Fitting a nanobody to a SnoaL-like domain

The site on this SnoaL-like domain-containing protein, from the Terrabacteria group, posed a problem of polar recognition. Its helices and strands displayed histidines and charged side chains around a few hydrophobic ones. A binder covering such a surface must replace the hydrogen bonds that those groups give up with water.

Target sequence: MTLSYAAGHDLLDALVEARMRYDGDAFTALFAEEAQVSLDPFTAPLTGHNALRAYLLEAAEAERHYDLAVERHWVSGDTVLAAWHASWTRRTDESKVRQAGFLAAEVGGDGRIVRLRLWTVTREPLAG

Starting nanobody: EVQLVESGGGLVQPGGSLRLSCAASGFYFSWRSMSWVRQAPGKGLEWVSYISTGSANINYADSVKGRFTISRDNSKNTLYLQMNSLRAEDTASYYCARHFGADEEFDVWGQGTLVTVSS

In silico complex, binder last:
């Protein structure tokens, strides 16, 4: 499957919207039933919709004022690539967390993500 | 072509109000965080206000808190700055700027709109 630039945009737009709202139904609908999501290269991937829903629930309990920006995207064959950044307030101590990263979303024949890989850098909030 | 075009500047008396607009084109506005930045005559750039893509995070410089309100309408690709209780020290060219990354780095600037606060 070869994705158009516009199809890549539409997929990313849906992904960002669902993530920012912690919308489990909208989010998982973008992924194949056994999709693998690697939050970083050194941790075992999340597999399947139940794991993805659990991830969103955990995020909603930890984050407030979450915001996600896509700086630009590319499409190469069946893969959507994007440079992005995010920020949120950590609920436990009200500190500001900033994150930037890159993603690669491999899309299967039915248009759903089969593998999502993230590379992230997180700026630690200052004490106090 | 990526463009930011400011409007709404002008001459106003102290205590007055103005609303600035910034029309964005050539990129996915809803995907980008935005700021207002100003430059007083003969001075350097001063960051004024920040708004995230979903408007969940909004920040202001101390000098304008309580007087200025940033907002955005992603359906109209437009950024706004409502300026109330204007003071002489608010006199500046006001620029909208698109954030490049997570910090106050900017990759696209408008041409600016001049605000003059004078009695």
């Amino acid at each position: 499957m070869t994705l158009s630039y516009a199809a890549g945009h539409d997929l990313l737009d849906a992904l960002v919207e669902a993530r920012m709202r912690y919308d489990g139904d909208a989010f998982t609908a973008l992924f194949a039933e056994e999709a693998q999501v690697s939050l970083d290269p050194f941790t075992a991937p999340l597999t399947g919709h139940n794991a993805l829903r659990a991830y969103l629930l955990e995020a909603a309990e930890a984050e407030r004022h979450y915001d996600l920006a896509v700086e630009r995207h590319w499409v190469s064959g069946d893969t959507v690539l994007a440079a992005w950044h995010a920020s949120w307030t950590r609920r436990t101590d009200e500190s500001k967390v900033r994150q930037a990263g890159f993603l690669a979303a491999e899309v299967g024949g039915d248009g759903r993500i089969v593998r999502l890989r993230l590379w992230t850098v997180t700026r630690e909030p200052l004490a106090g | 072509e990526v463009q930011l075009v400011e409007s709404g500047g002008g001459l106003v008396q102290p205590g007055g109000s103005l609303r600035l607009s910034c029309a964005a084109s050539g990129f996915y506005f809803s995907w980008r965080s935005m700021s207002w930045v100003r430059q007083a005559p003969g001075k350097g750039l001063e960051w004024v206000s920040y708004i995230s893509t979903g408007s969940a995070n909004i920040n202001y410089a101390d000098s304008v808190k309580g007087r200025f309100t940033i907002s955005r309408d992603n359906s109209k690709n437009t950024l706004y700055l409502q300026m109330n209780s204007l003071r002489a020290e608010d006199t500046a060219s006001y620029y909208c700027a698109r954030h490049f990354g997570a910090d106050e780095e900017f990759d696209v600037w408008g041409q600016g709109t001049l605000v003059t606060v004078s009695s």

Residues are numbered sequentially along each chain, rather than by an antibody scheme. All structures and outcomes here were computed predictions, and real binding may differ.

The nanobody used all three binding loops. CDR1 spanned a target helix and strand, CDR2 gathered around target Asp67, and CDR3 reached target His85 and Arg123. Each step mutated the current lead, meaning the best design so far.

The first step, R32S, shortened a CDR1 arginine that lay against target Glu71 and hydrogen-bonded to its backbone. For this variant, binding was expected to be far weaker than the starting design's. No reliable bound arrangement emerged, perhaps because serine could not reach that backbone.

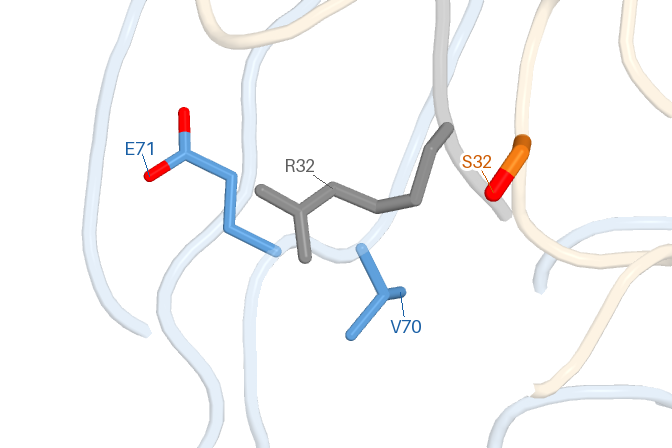
R32S is shown near target Val70 and Glu71, with the old side chain gray, the new one orange and target residues blue. The close-ups each come from a single predicted structure, whose polar contacts are dashed; the text goes by what most predictions agree on, which may be fewer bonds.

W31Y altered a CDR1 tryptophan that touched target His9, Leu12, Asp13, Val70 and His73, hydrogen-bonding to Asp13 and, backbone to backbone, to Val70. The variant was predicted to bind far more weakly than the current lead. Its placement was uncertain. Tyrosine's smaller ring probably could not reproduce the indole's combination of broad packing and a directed hydrogen bond.

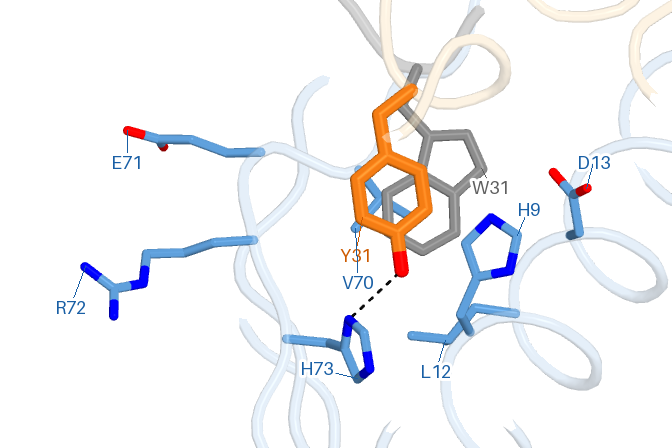
W31Y is shown with target residues including His9, Leu12, Asp13, Val70 and His73.

Y28F and F100N came together. Binder Tyr28 rested on target His9, while binder Phe100 grazed target Glu71 and His85. The prediction was a probable impairment. With no dependable model of the complex, the lost hydroxyl and the lost aromatic ring both remained possible causes.

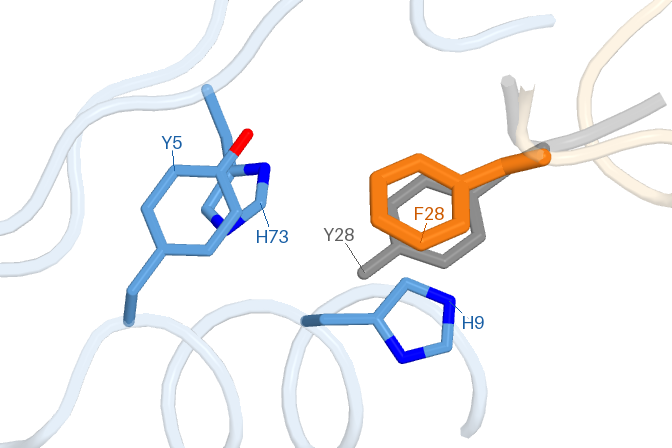
Y28F is shown with target Tyr5, His9 and His73.

The next step paired N57Y with D103L. Binder Asn57 lay against target His65 and hydrogen-bonded to its backbone and to target Ser87; binder Asp103 formed a salt bridge with target Arg123. Expected binding fell far below the current lead's, and the variant could not be placed reliably. Either mutation could have removed a useful polar contact.

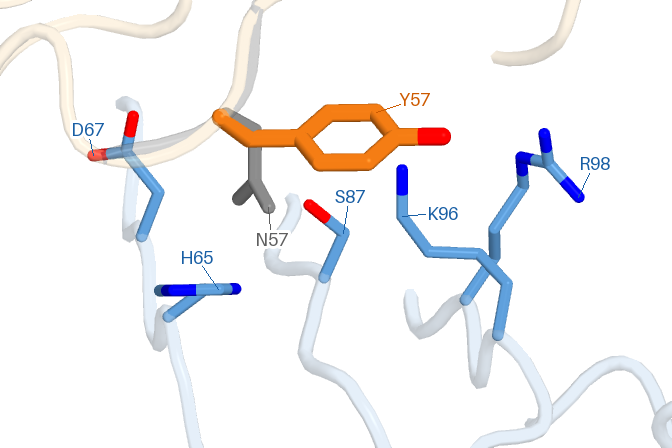
N57Y is overlaid on the earlier pose, near target His65, Asp67 and Ser87.

S33R lengthened a CDR1 serine that only brushed target His85. This variant was predicted to bind more strongly and became the current lead. Binder Arg33 lay against His85, and binder Arg32 gained a salt bridge with target Glu71, although binder Trp31 lost its packing against target Asp13. The longer side chain probably helped by reaching surface that serine had left unused.

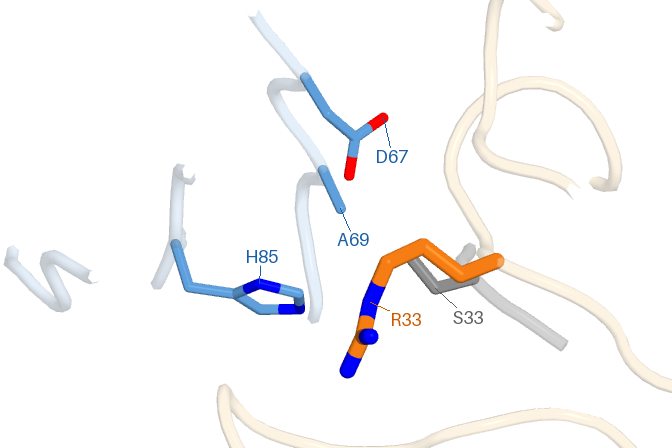
S33R is shown with target Asp67, Ala69 and His85.

W31R and A56I changed the tryptophan spanning the target's helix and strand, along with a CDR2 alanine that skimmed target His65 and Tyr66. A large impairment was predicted, with no convincing bound arrangement. Loss of the indole was a plausible cause given W31Y, though the isoleucine could also have contributed.

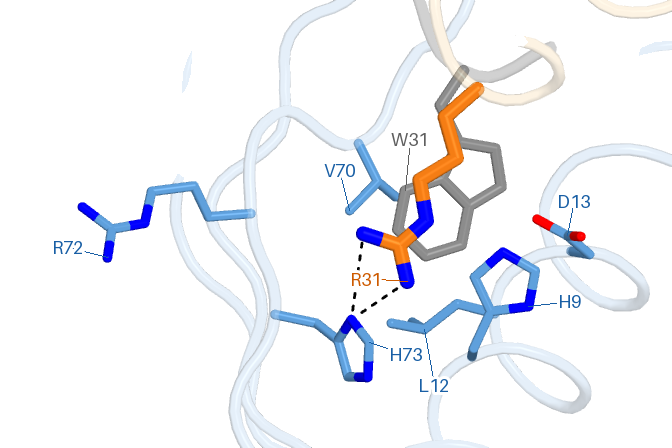
W31R is shown with target residues including His9, Leu12, Asp13 and Val70.

T53W replaced a CDR2 threonine that touched target Ala69 and hydrogen-bonded to target Asp67 and the Leu68 backbone. For this variant, binding was expected to be far weaker than the current lead's. Its position was unresolved. Tryptophan lacks the hydroxyl and was probably too bulky to sit so near the strand.

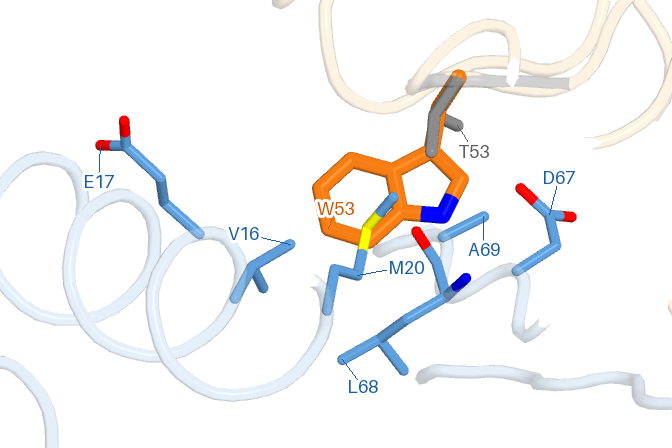
T53W is overlaid on the earlier pose, near target Met20, Asp67, Leu68 and Ala69.

S30N changed a CDR1 serine in glancing contact with target Asp13. Predicted binding was on par with the current lead, which was retained. The asparagine gained a hydrogen bond to Asp13, but such a bond may merely have repaid the cost of displacing water.

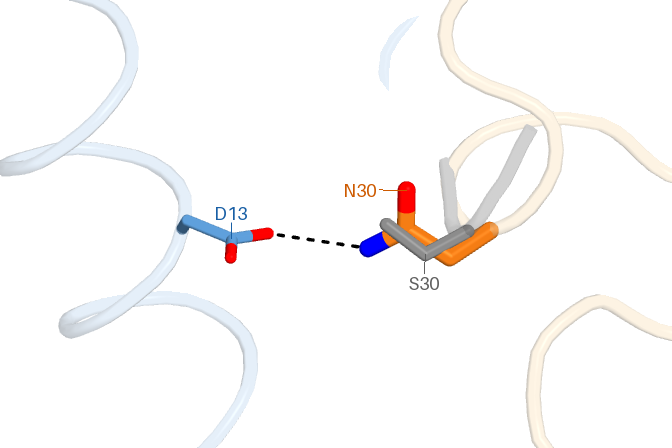
S30N is shown with target Asp13.

N57K put a positive charge in place of the CDR2 asparagine, which still touched target His65 and bonded to its backbone. The prediction was a large impairment. Lysine found no lasting partner on the target, suggesting that the short amide fitted where a long, flexible amine did not.

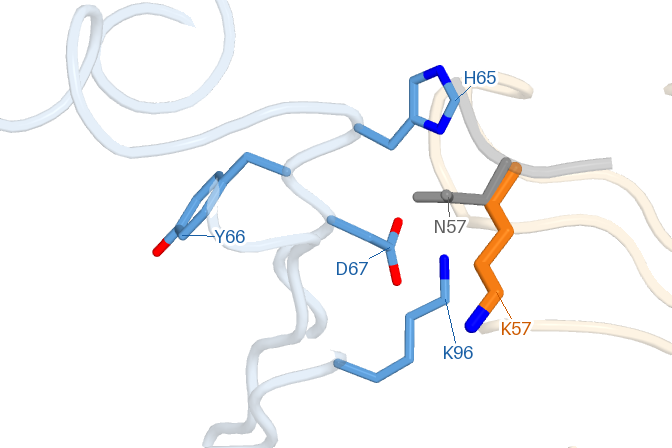
N57K is shown with target His65, Tyr66, Asp67 and Lys96.

N57R exchanged the same asparagine beside target His65 for arginine. Binding was expected to be weaker than the current lead's. The arginine lost the His65 contacts and sat near the positive charge of target Lys96. Repulsion may have contributed, but the missing backbone bond offered an explanation common to both basic replacements.

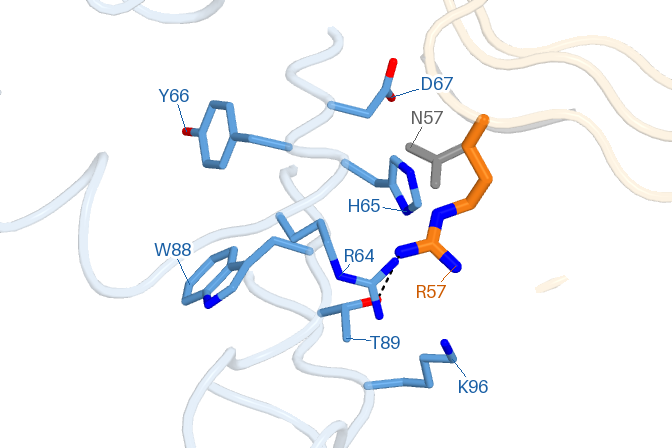
N57R is shown with target residues including His65, Asp67 and Lys96.

S52D introduced an acid at a CDR2 serine that lay against target Asp67. The variant was predicted to bind more strongly and became the current lead, carrying S33R with it. Binder Asp52 stayed against Asp67 despite their like charges. Meanwhile, binder Arg33 gained a salt bridge to Asp67 and a hydrogen bond to target Ser87, binder Thr53 settled against Asp67, and binder Arg32 lost its bridge to target Glu71. The new acid may have helped position Arg33, whose charge could in turn have offset the repulsion.

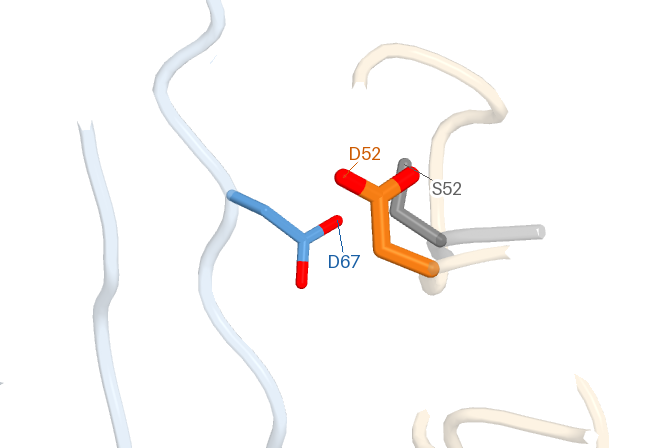
S52D is shown with target Asp67.

T53V and D103N were combined next. Binder Thr53 hydrogen-bonded to target Asp67 and touched both it and Ala69, while binder Asp103 now bridged target Arg98 and Arg123. A severe impairment was predicted, without a trustworthy placement. Both mutations roughly preserved shape, which pointed to the lost hydroxyl, the lost charge or both.

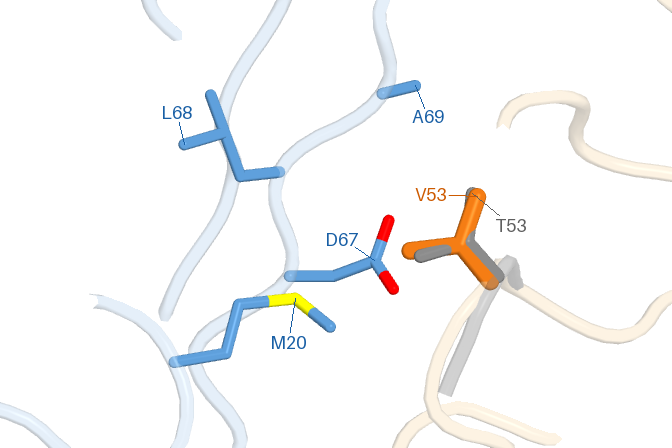
T53V is overlaid on the earlier pose, near target Met20, Asp67, Leu68 and Ala69.

Y28R and R32K altered CDR1, where Tyr28 rested on target His9 and Arg32 touched target Glu71 and bonded to its backbone. Binding was expected to be stronger, and both mutations joined the current lead. Binder Arg28 formed a salt bridge with target Asp13, and binder Lys32 hydrogen-bonded to the backbones of target Val70 and Glu71, though binder Asp103 lost its bridge to target Arg123. Both cations apparently found suitable oxygen partners, but their contributions could not be separated.

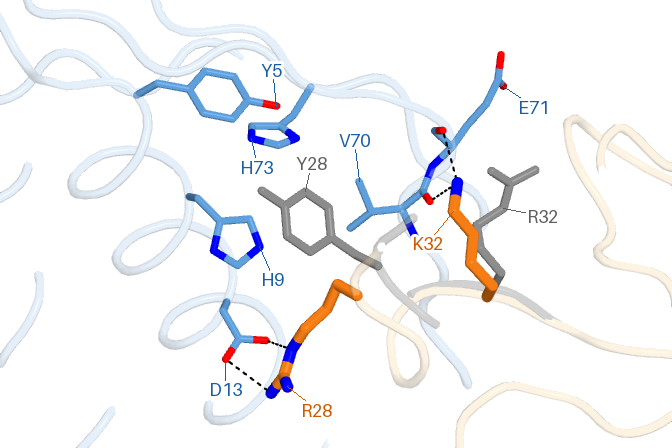
Y28R and R32K are shown with target residues including His9, Asp13, Val70 and Glu71.

F100H replaced a CDR3 phenylalanine that had no persistent target contact. The variant was predicted to bind about as well as the current lead and was not kept. Histidine leaned on target Glu71, a contact that apparently added little.

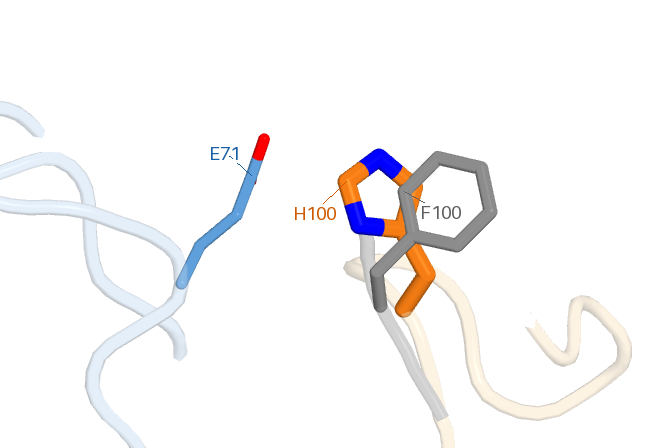
F100H is shown with target Glu71.

E105D shortened a CDR3 glutamate that also lacked a steady partner. The prediction was essentially no change, so the current lead stood. Binder Ala102 gained contact with target His85, but the aspartate itself remained unengaged, which probably explained the tolerance.

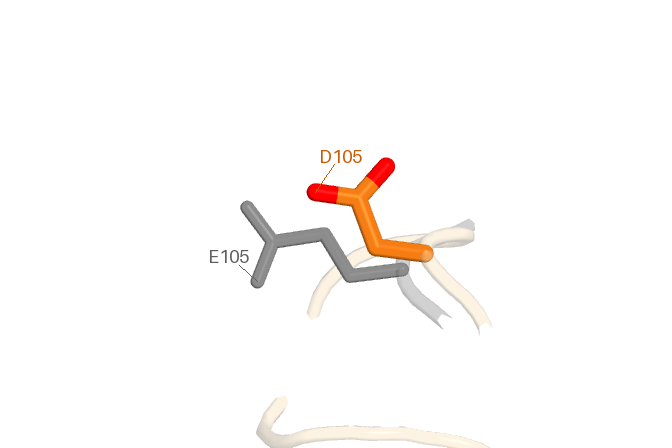
E105D is shown with no target residue near enough to draw.

W31P replaced the CDR1 tryptophan that lay among target His9, Leu12 and His73 and bonded to target Asp13 and the Val70 backbone. Expected binding was far weaker than the current lead's. The nanobody shifted, leaving proline against target Asp13 and Val16. Binder Arg28 lost its salt bridge and Lys32 its backbone bonds, while CDR1 made new contacts with target His9, Ala14 and Glu17. Lacking both the indole and a backbone NH, proline probably could not hold the loop to the strand.

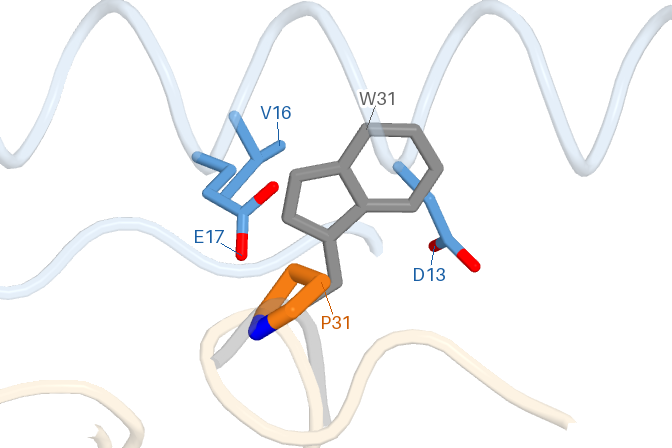
W31P is shown near target Asp13, Val16 and Glu17, with the old binder overlaid on the new pose.

D103Y changed the CDR3 aspartate that paired with target Arg98. The variant was predicted to bind more weakly than the current lead. Tyrosine only grazed target Arg123, and a new contact between binder Ala102 and target His85 apparently did not make up for the salt bridge.

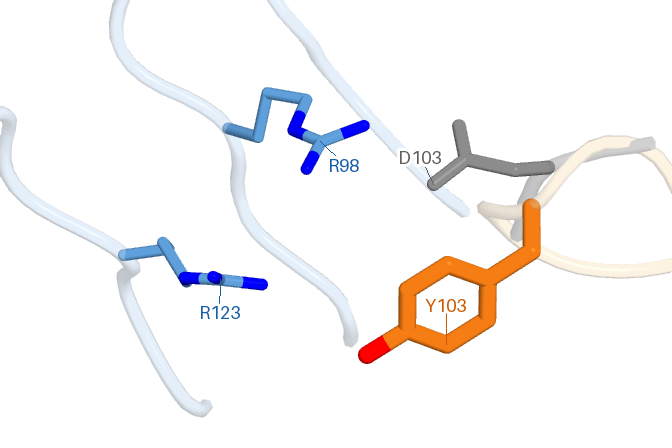
D103Y is shown with target Arg98 and Arg123.

R33V replaced the CDR1 arginine that bridged to target Asp67, lay on Ala69 and hydrogen-bonded to Ser87. The prediction was a large impairment, with no credible bound arrangement. Valine can supply neither polar interaction, and it may have left binder Asp52 facing target Asp67 without a compensating positive charge.

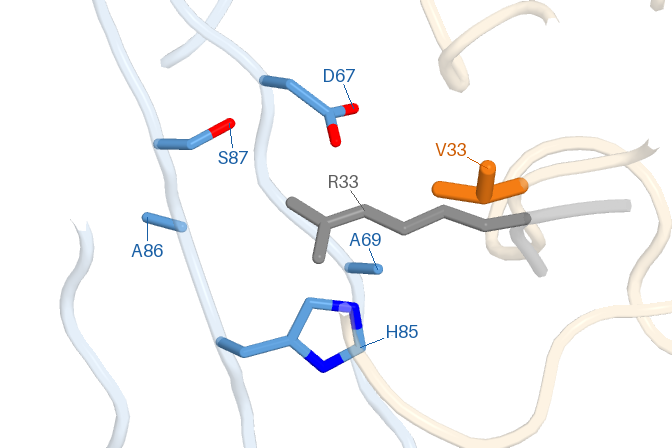
R33V is shown with target residues including Asp67, Ala69 and Ser87.

The best design carried Y28R, R32K, S33R and S52D. Its interface was modelled with confidence, and its predicted binding was far better than the starting nanobody's.

Final sequence: EVQLVESGGGLVQPGGSLRLSCAASGFRFSWKRMSWVRQAPGKGLEWVSYIDTGSANINYADSVKGRFTISRDNSKNTLYLQMNSLRAEDTASYYCARHFGADEEFDVWGQGTLVTVSS

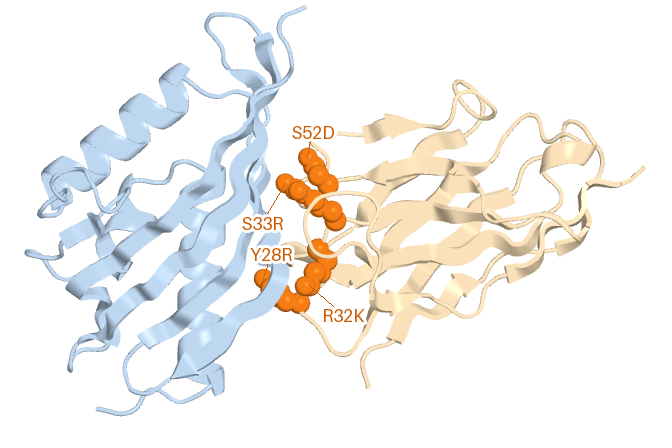
The final complex is shown with the target pale blue, the binder pale orange and side chains that differ from the start as orange spheres.

The predictions favored an aromatic anchor surrounded by well-matched polar groups. Binder Trp31 supplied the anchor, spanning helix and strand while bonding to target Asp13 and Val70. Around it, the preferred CDR1 was basic: arginine at 33 for target Asp67 and Ser87 and, tested only as a pair, arginine at 28 for target Asp13 and lysine at 32 for the strand backbone. In CDR2, they favored a small hydroxyl-bearing threonine at 53 and glycine's backbone bond at 54, both directed at target Asp67, plus aspartate at 52 when Arg33 was present. In CDR3, aspartate at 103 suited target Arg98.

The same predictions argued against replacing binder Trp31, putting short side chains at 32 or 33, adding bulk at 53 or removing the charge at 103. Asparagine remained preferable to long basic residues at 57, although it was not among the final design's steady contacts. The modest mutations S30N, F100H and E105D made little predicted difference, even when they added a contact.